The target is a phage tail protein, or possibly one domain of it: MKIKVSQLSNRVHEVKRSNRNMEKMYDLQLMMAKADDIADMEPVEIIKIQRDMLHDSIDFLTTVLGLNKQETEKLGDLEFADTIQAVNYTFERMMGMSDEDIDLAAKKQDASKSKD

The starting binder is an antibody Fv, its heavy (H:) and light (L:) chains each numbered sequentially: VH: QVQLVESGGGLVKPGGSLRLSCVSSGFDILKYIMSWVRQAPGGGLEWVANIVLGVGQQYYVDSVKGRFTSSRDNTKNSLFLQLNSLRAEDTGIYYCTRQRTKSRNWGQGTLVTVSS VL: DVVLTQSPLSLPVILGQPASISCRSSQSLLGLIMSKNLNWFQQRPGQSPRRLIYKVSNRASGVPERFSGSGSGTDFTLEISRVEAEDVGIYYCMQRFLLFETFGQGTKVEIK

A model of the two together, with the target as the first chain:
């Protein structure tokens, strides 16, 4: 499938739902599941989870998107929230959502804010 | 007995600044995720910031990023939220909270009004 | 970003009757994986919010059994089996994703 991650570049990335790529996605999702209880963790453990999340997110994006050197350097310069946003978008696409599906969800969100 | 007491709200013109305080007792703020949540006129809740005080990590909602800064005074078991470049949409009641999975402690809130 | 959409935004209720509030997440698949941190809060008039439900369906301490949460994927529901006068107020769903929080718009519950 073809994915464009605007936080990194305007380049279109060819992403395969290969066993290798899917395993990396599942591994990162499992790491995210460990963070469900983050509110009850000690502060040092919170830092460890966030560090591991960041490391695994960078590895996931770099590998699955086949990032070039320039994109990899830009990824290293992103803020954590932007990195997670890129991960979430890539997850949605790999799990079968189209850009239209994602845009439709965004349009519903905007309509709700303007009319409620 | 866990207590959170916010203060420092007031009436301010757009572009102005305020400093909110949260004085905490009955627990060590360094051991918890502390949060600021604001409530707009009409009832809407919006998370503003999460602060992991034990290690000094801070996260902000995009609409306040670069304008709001959290800090602490360990000698007073207190945290602060510096509100700069205030806008009308920042008007609301600002709550200090102690985050847990099963419960959440809230202060009484302090009112911030941004009006010409 | 995750957006939570509540329905209805205003809910007139009859004492002793059931009431139901819906919360829908904008994320279909990631929300499914992370949805276990879906919460419900109640704010009675003049009071600060309090947690009713954590992790979709678990009642917080001191919350009456008439409150129950359910749901999966992107769709979640708060049920009040028999509405009491003290149940008036604003109800919010909330989802945590890592250290970030998103609240629904709120549902104002009033006695009809």
């Amino acid at each position: 499938m073809k994915i464009k991650v605007s936080q990194l570049s305007n380049r279109v990335h060819e992403v395969k739902r290969s066993n290798r790529n899917m395993e990396k996605m599942y591994d990162l999702q499992l790491m995210m599941a460990k963070a469900d209880d983050i509110a009850d963790m000690e502060p040092v453990e919170i830092i460890k989870i966030q560090r591991d999340m960041l490391h695994d997110s960078i590895d996931f994006l770099t590998t699955v998107l086949g990032l070039n050197k320039q994109e990899t350097e830009k990824l290293g310069d992103l803020e954590f929230a932007d990195t997670i946003q890129a991960v979430n978008y890539t997850f949605e696409r790999m799990m079968g959502m189209s850009d239209e599906d994602i845009d439709l969800a965004a349009k519903k969100q905007d309509a709700s804010k303007s009319k409620d | 007995q866990v207590q959170l007491v916010e203060s420092g709200g007031g009436l301010v013109k757009p572009g102005g600044s305020l400093r909110l305080s949260c004085v905490s007792s009955g627990f060590d703020i360094l051991k918890y995720i502390m949060s600021w949540v604001r409530q707009a006129p009409g009832g809407g809740l919006e998370w503003v910031a999460n602060i992991v005080l034990g290690v000094g990590q801070q996260y902000y909602v995009d609409s306040v990023k670069g304008r709001f800064t959290s800090s602490r005074d360990n000698t007073k078991n207190s945290l602060f939220l510096q509100l700069n470049s205030l806008r009308a949409e920042d008007t609301g009641i600002y709550y200090c909270t102690r985050q847990r999975t099963k419960s959440r402690n809230w202060g009484q809130g302090t009112l911030v009004t941004v009006s010409s | 970003d995750v957006v939570l959409t509540q329905s209805p935004l205003s809910l007139p209720v009859i004492l002793g009757q059931p009431a139901s509030i819906s919360c829908r997440s904008s994320q279909s698949l990631l929300g499914l994986i992370m949805s276990k941190n879906l919460n419900w809060f109640q704010q009675r008039p003049g009071q600060s919010p309090r947690r009713l439900i954590y992790k979709v369906s678990n009642r917080a301490s001191g919350v009456p059994e008439r409150f129950s949460g359910s749901g999966s994927g992107t769709d979640f529901t708060l049920e009040i089996s028999r509405v009491e006068a003290e149940d008036v107020g604003i109800y919010y769903c909330m989802q945590r994703f890592l250290l970030f929080e998103t609240f629904g718009q709120g549902t104002k519950v009033e006695i009809k």

Every structure and binding outcome here comes from prediction, and none has been measured.

What does the substitution L to W at position H:30 do? It is predicted to be harmless but no help, so the starting design remains the incumbent, the best so far. Either side chain in this CDR-H1 position only grazes the target's P43, which may leave the larger ring little to grip. Elsewhere H:Q57 gains a hydrogen bond to Q50 and L:R24 meets Q109 (unprefixed residues are the target's), without a net benefit.

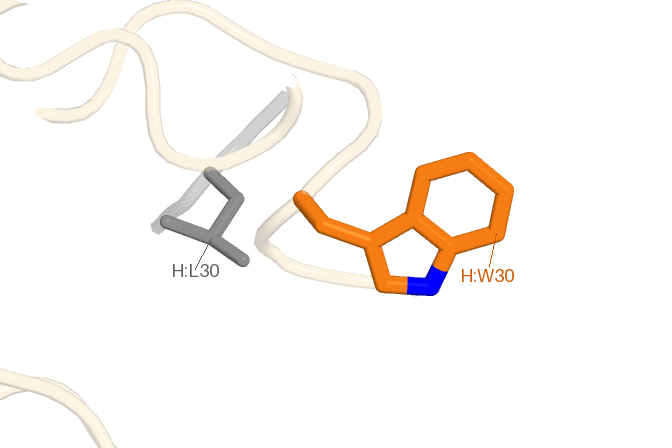
L to W at H:30, with no target residue near enough to draw; close-ups show old side chains in gray, new ones in orange and target residues in blue. These views use one predicted model apiece and draw its polar contacts as dashes; the text counts only contacts that most of the models share.

How does a mutant fare with I to N at position H:33, I to E at L:33 and F to I at L:97? It comes out far behind in the prediction and is dropped. H:I33 lay against A39 and I46, L:I33 against Q29, and L:F97 against M32 and I84. The mutant cannot be placed reliably, so its contacts are unknown. Trading greasy side chains for polar or smaller ones plausibly costs packing, though no single substitution can be blamed.

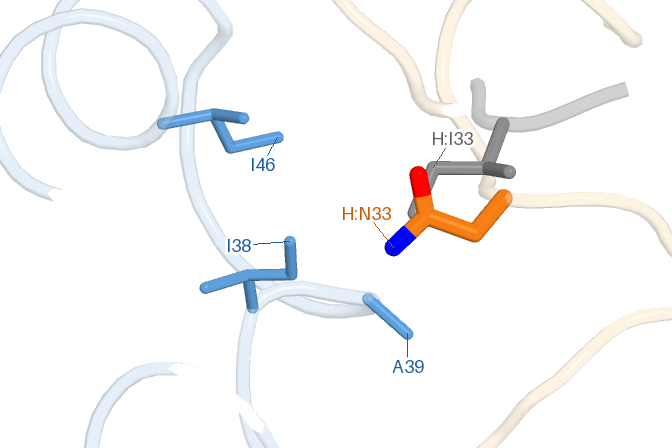
I to N at H:33, with the target's I38, A39 and I46.

What about F to P at position L:97 with L to Y at L:99, both in CDR-L3? This mutant is a poorer predicted binder, and the incumbent stays. Proline keeps neither of the ring's contacts with M32 and I84. The tyrosine reaches further than leucine, adding I38, F80 and a hydrogen bond to Q50, but the heavy chain gains I38 while losing some contact with P43, I46 and Q50. The losses seem to outweigh the gains.

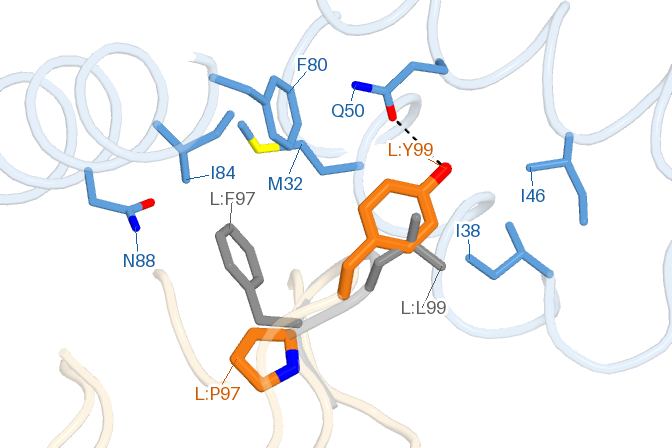
L to Y at L:99 and F to P at L:97, with target residues including M32, I38, Q50, F80 and I84.

Suppose T to Y at position H:101 comes with S to D at L:28 and F to L at L:97? The combination is predicted to be very harmful and is discarded. In CDR-H3, H:T101 held D40 through both backbone and side-chain hydrogen bonds, while L:S28 had no stable partner. No dependable model of this complex emerges. Disturbing the D40 anchor and the L:97 ring together may be too much.

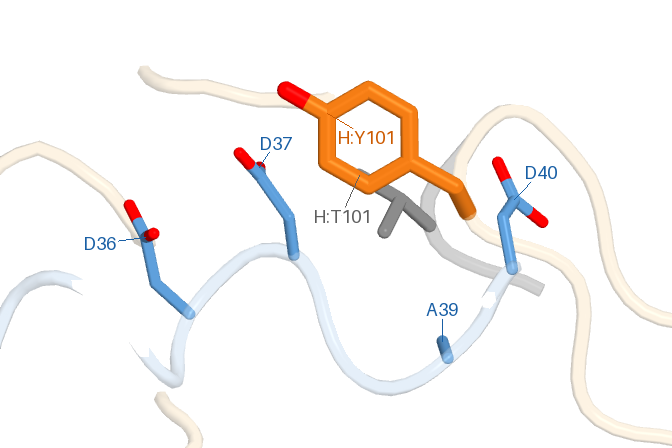
T to Y at H:101, with the target's D36, D37, A39 and D40.

And T to P at position H:101 with L to Y at L:99? This pair also falls far behind in the prediction and is not kept. The old residues engaged D40 and Q50, and the mutant's placement is too uncertain to show what replaces that. Proline has neither a hydroxyl nor a backbone NH to donate to D40, a likely cost, though the tyrosine may contribute.

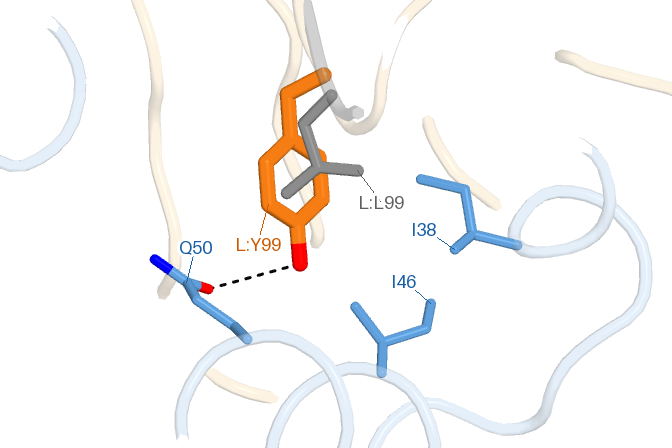
L to Y at L:99, with the target's I38, I46 and Q50.

What happens with T to D at position H:101 alone? It is predicted to be harmful, so threonine stays. Aspartate still touches D40, but the hydrogen bonds are gone and its negative charge sits near both D37 and D40. Repulsion from this acidic patch probably adds to the loss.

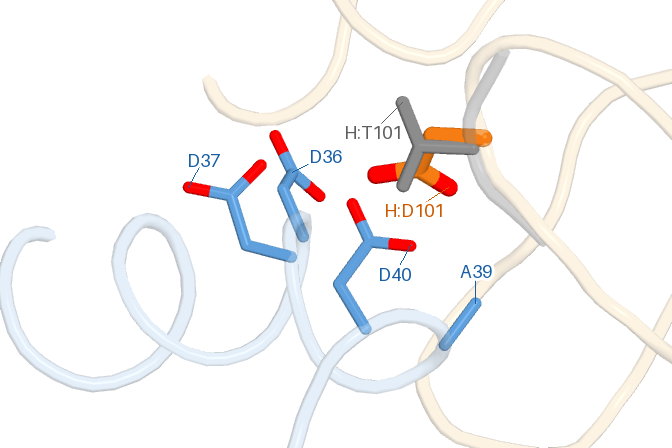
T to D at H:101, with the target's D36, D37, A39 and D40.

How does T to Y at position H:101 do by itself? It gives a poorer predicted binder and is set aside. Tyrosine rests against D40 without threonine's hydrogen bonds, while H:I33 gains I38 and H:V52 loses I46. Since this side chain is uncharged, the result suggests that bulk or the lost bonding can be costly even without repulsion.

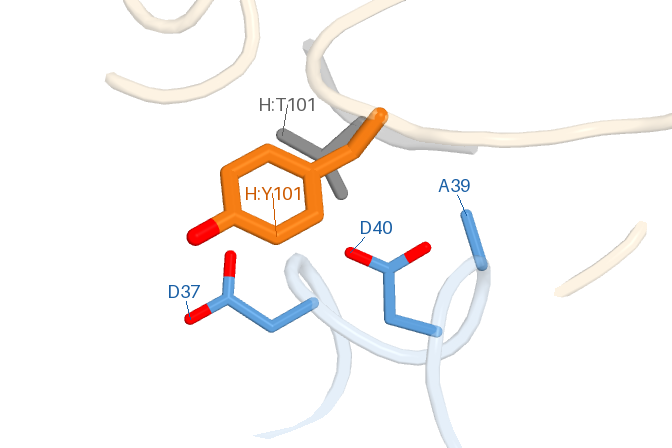
T to Y at H:101, with the target's D37, A39 and D40.

What follows from K to S at position H:31, I to L at H:33 and F to P at L:100? The mutant is a much poorer predicted binder, leaving the incumbent in place. H:K31 only brushed P43, but H:I33 covered A39 and I46, and L:F100 lay against F80 and A81. No trustworthy arrangement is found for the mutant. Replacing an aromatic ring with a backbone-constraining proline is one suspect, but the three effects cannot be separated.

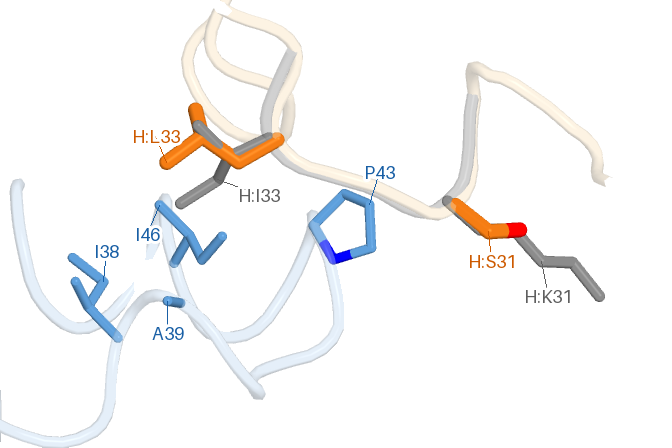
I to L at H:33 and K to S at H:31, laid onto the earlier design's pose, with the target's I38, A39, P43 and I46.

What of I to L at position L:33 with M to R at L:34, in CDR-L1? The pair comes out about level in the prediction and is not adopted. Leucine keeps the Q29 contact and adds the hydrophobic F91. Methionine had skimmed D36, but arginine forms no salt bridge there and merely skims N88, so its charge appears to go unused.

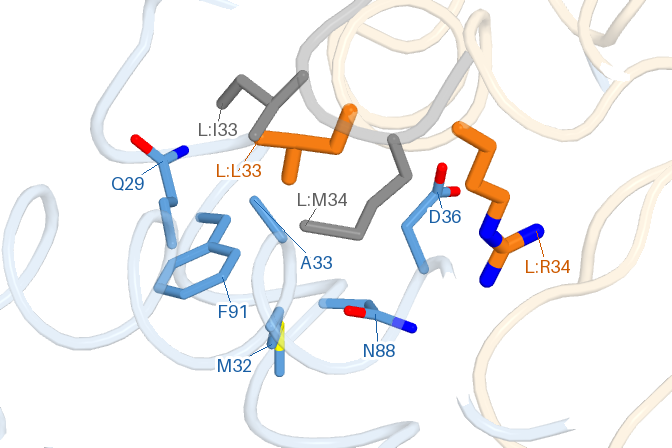
I to L at L:33 and M to R at L:34, with target residues including Q29, D36, N88 and F91.

Where do L to F at position H:30 and R to T at H:100 leave the design? They put it behind in the prediction, and neither is retained. Phenylalanine, like leucine, hardly reaches P43. Threonine gives up arginine's salt bridge with D40 for faint contact with A39 and D40, and L:N37 loses its hydrogen bond to the D36 backbone. As tryptophan was tolerated at H:30, the missing salt bridge is the likelier cause.

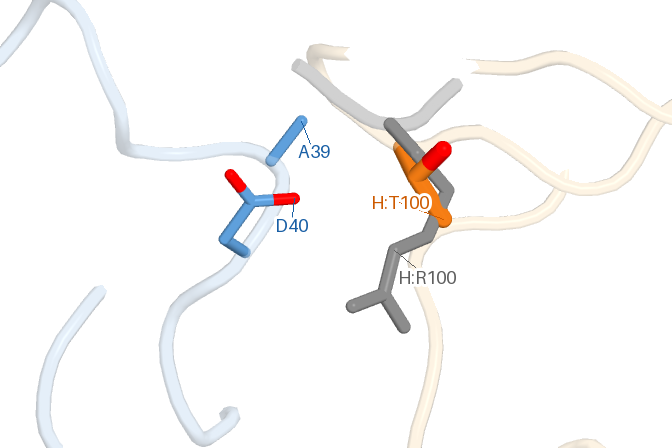
R to T at H:100, with the target's A39 and D40.

What is the effect of L to F at position L:32? It is predicted to be helpful, and this mutant becomes the incumbent. Neither residue holds a consistent contact with the target, and L:L29 loses M95, so the contacts do not explain the gain. An effect on the shape of CDR-L1 is possible but unproven.

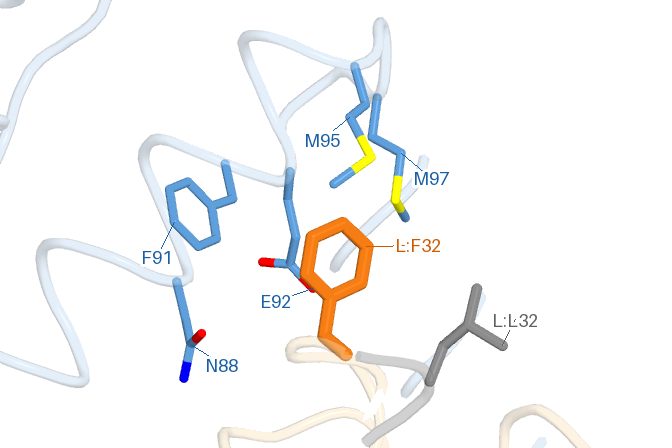
L to F at L:32, with the old binder laid onto the new pose and the target's N88, F91, E92, M95 and M97.

How do Y to N at position H:59, N to R at L:37 and F to Y at L:97 compare with the new incumbent? Together they are predicted to be neutral and are not carried forward. H:59 loses its hydrogen bond to Q50, and L:R37 leans on D36 where asparagine bonded to the backbone. L:Y97 keeps I84 and adds F80, while L:L99 picks up I46 and Q50. Extra packing may offset the lost bonds.

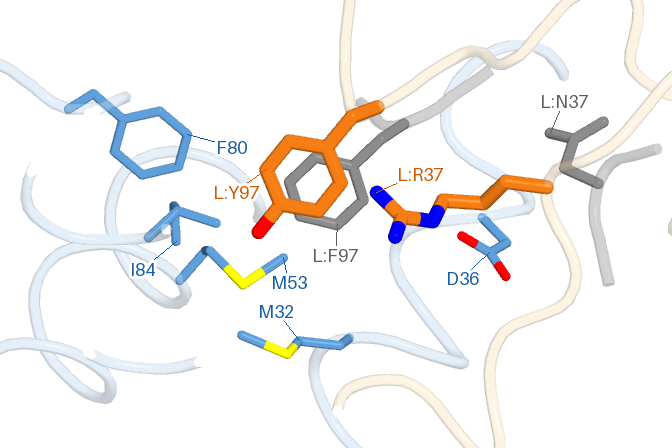
F to Y at L:97 and N to R at L:37, with the target's M32, D36, M53, F80 and I84.

What comes of Q to N at position H:99 with T to V at H:101? The mutant is a better predicted binder and takes over as incumbent. H:99 remains at the fringe of A39. Valine lacks threonine's hydroxyl but keeps the backbone hydrogen bond to D40 and nestles against D37, A39 and D40. Its similar size and branching may preserve a fit that aspartate and tyrosine lost, though H:N99 may share the credit.

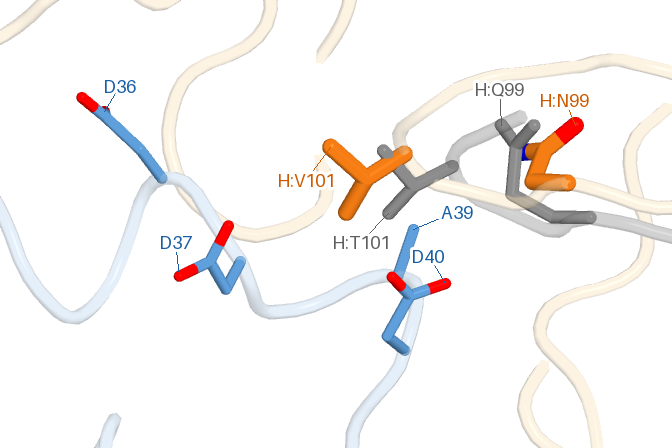
T to V at H:101 and Q to N at H:99, with the target's D36, D37, A39 and D40.

What if G to D at position L:31 joins F to T at L:97 and L to F at L:98? The prediction puts this mutant far behind, so it is rejected. L:31 has no lasting contact either way. L:F98 adds A35, Q50 and M53 to leucine's I38 and F80, and L:F32 gains M95. However, L:T97 lets go of F80 and I84, and L:K36 loses its backbone hydrogen bond to D36. The missing L:97 ring is again a suspect, although replacing a flexible glycine could also strain CDR-L1.

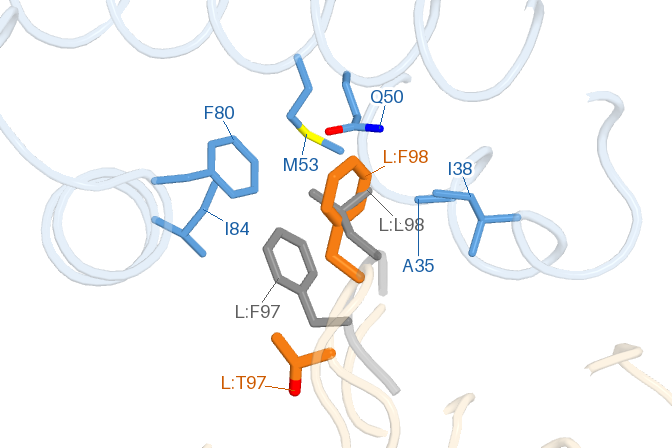
L to F at L:98 and F to T at L:97, with the target's A35, I38, Q50, M53, F80 and I84.

What do Q to E at position H:58, I to L at L:33 and M to G at L:34 bring? The mutant comes out ahead in the prediction and becomes the incumbent. H:58 has no regular partner before or after. L:33 moves from M95 to M32 and F91, while L:34 stays marginal, near A33 and D36 instead of Q29 and D36. L:F32 now meets F91, and L:F97 gains M32 and M53. Glycine may let the loop settle onto this hydrophobic surface, since L:L33 brought no gain beside arginine, but the backgrounds differ and no substitution is isolated.

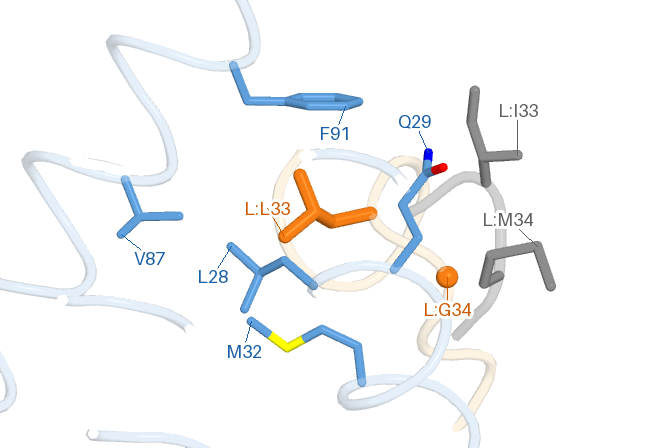
I to L at L:33 and M to G at L:34, with the old binder laid onto the new pose and the target's L28, Q29, M32, V87 and F91.

That mutant is the best overall, a far better predicted binder than the start, with a confidently modelled interface. It carries H:E58, H:N99, H:V101, L:F32, L:L33 and L:G34: VH: QVQLVESGGGLVKPGGSLRLSCVSSGFDILKYIMSWVRQAPGGGLEWVANIVLGVGQEYYVDSVKGRFTSSRDNTKNSLFLQLNSLRAEDTGIYYCTRNRVKSRNWGQGTLVTVSS VL: DVVLTQSPLSLPVILGQPASISCRSSQSLLGFLGSKNLNWFQQRPGQSPRRLIYKVSNRASGVPERFSGSGSGTDFTLEISRVEAEDVGIYYCMQRFLLFETFGQGTKVEIK

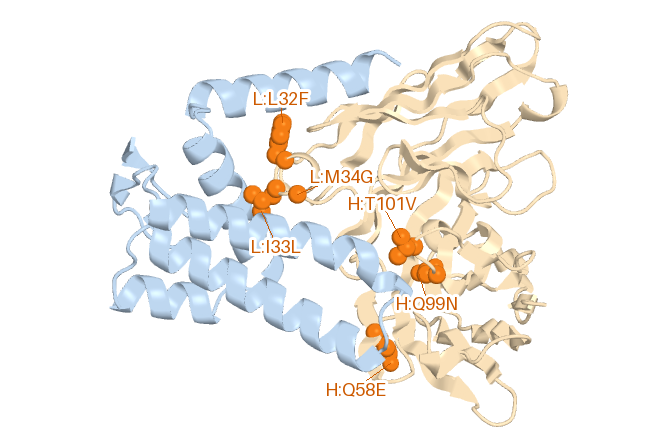
The whole final complex, with the target pale blue, the binder pale orange and side chains that differ from the start as orange spheres.

What does this target want from a binder? The predictions favor hydrophobic coverage beside an anchor on its acidic patch. The anchor uses arginine at H:100 to pair with D40, a compact, uncharged residue at H:101 that keeps the backbone bond to D40, and L:K55 opposite D37. Coverage comes from an aromatic ring at L:97 against M32, M53, F80 and I84, leucines at L:98 and L:99 around I38, and L:F32 and L:L33 against F91. H:I33, H:V52 and H:V55 cover the stretch from A39 to I47, while H:Q57 and H:Y59 hydrogen-bond to Q50.

The predictions disfavor an acidic or bulky residue at H:101. Mutants that put proline there, removed H:R100, replaced H:I33 or lost the ring at L:97 or L:100 also fell behind, though always with other substitutions present.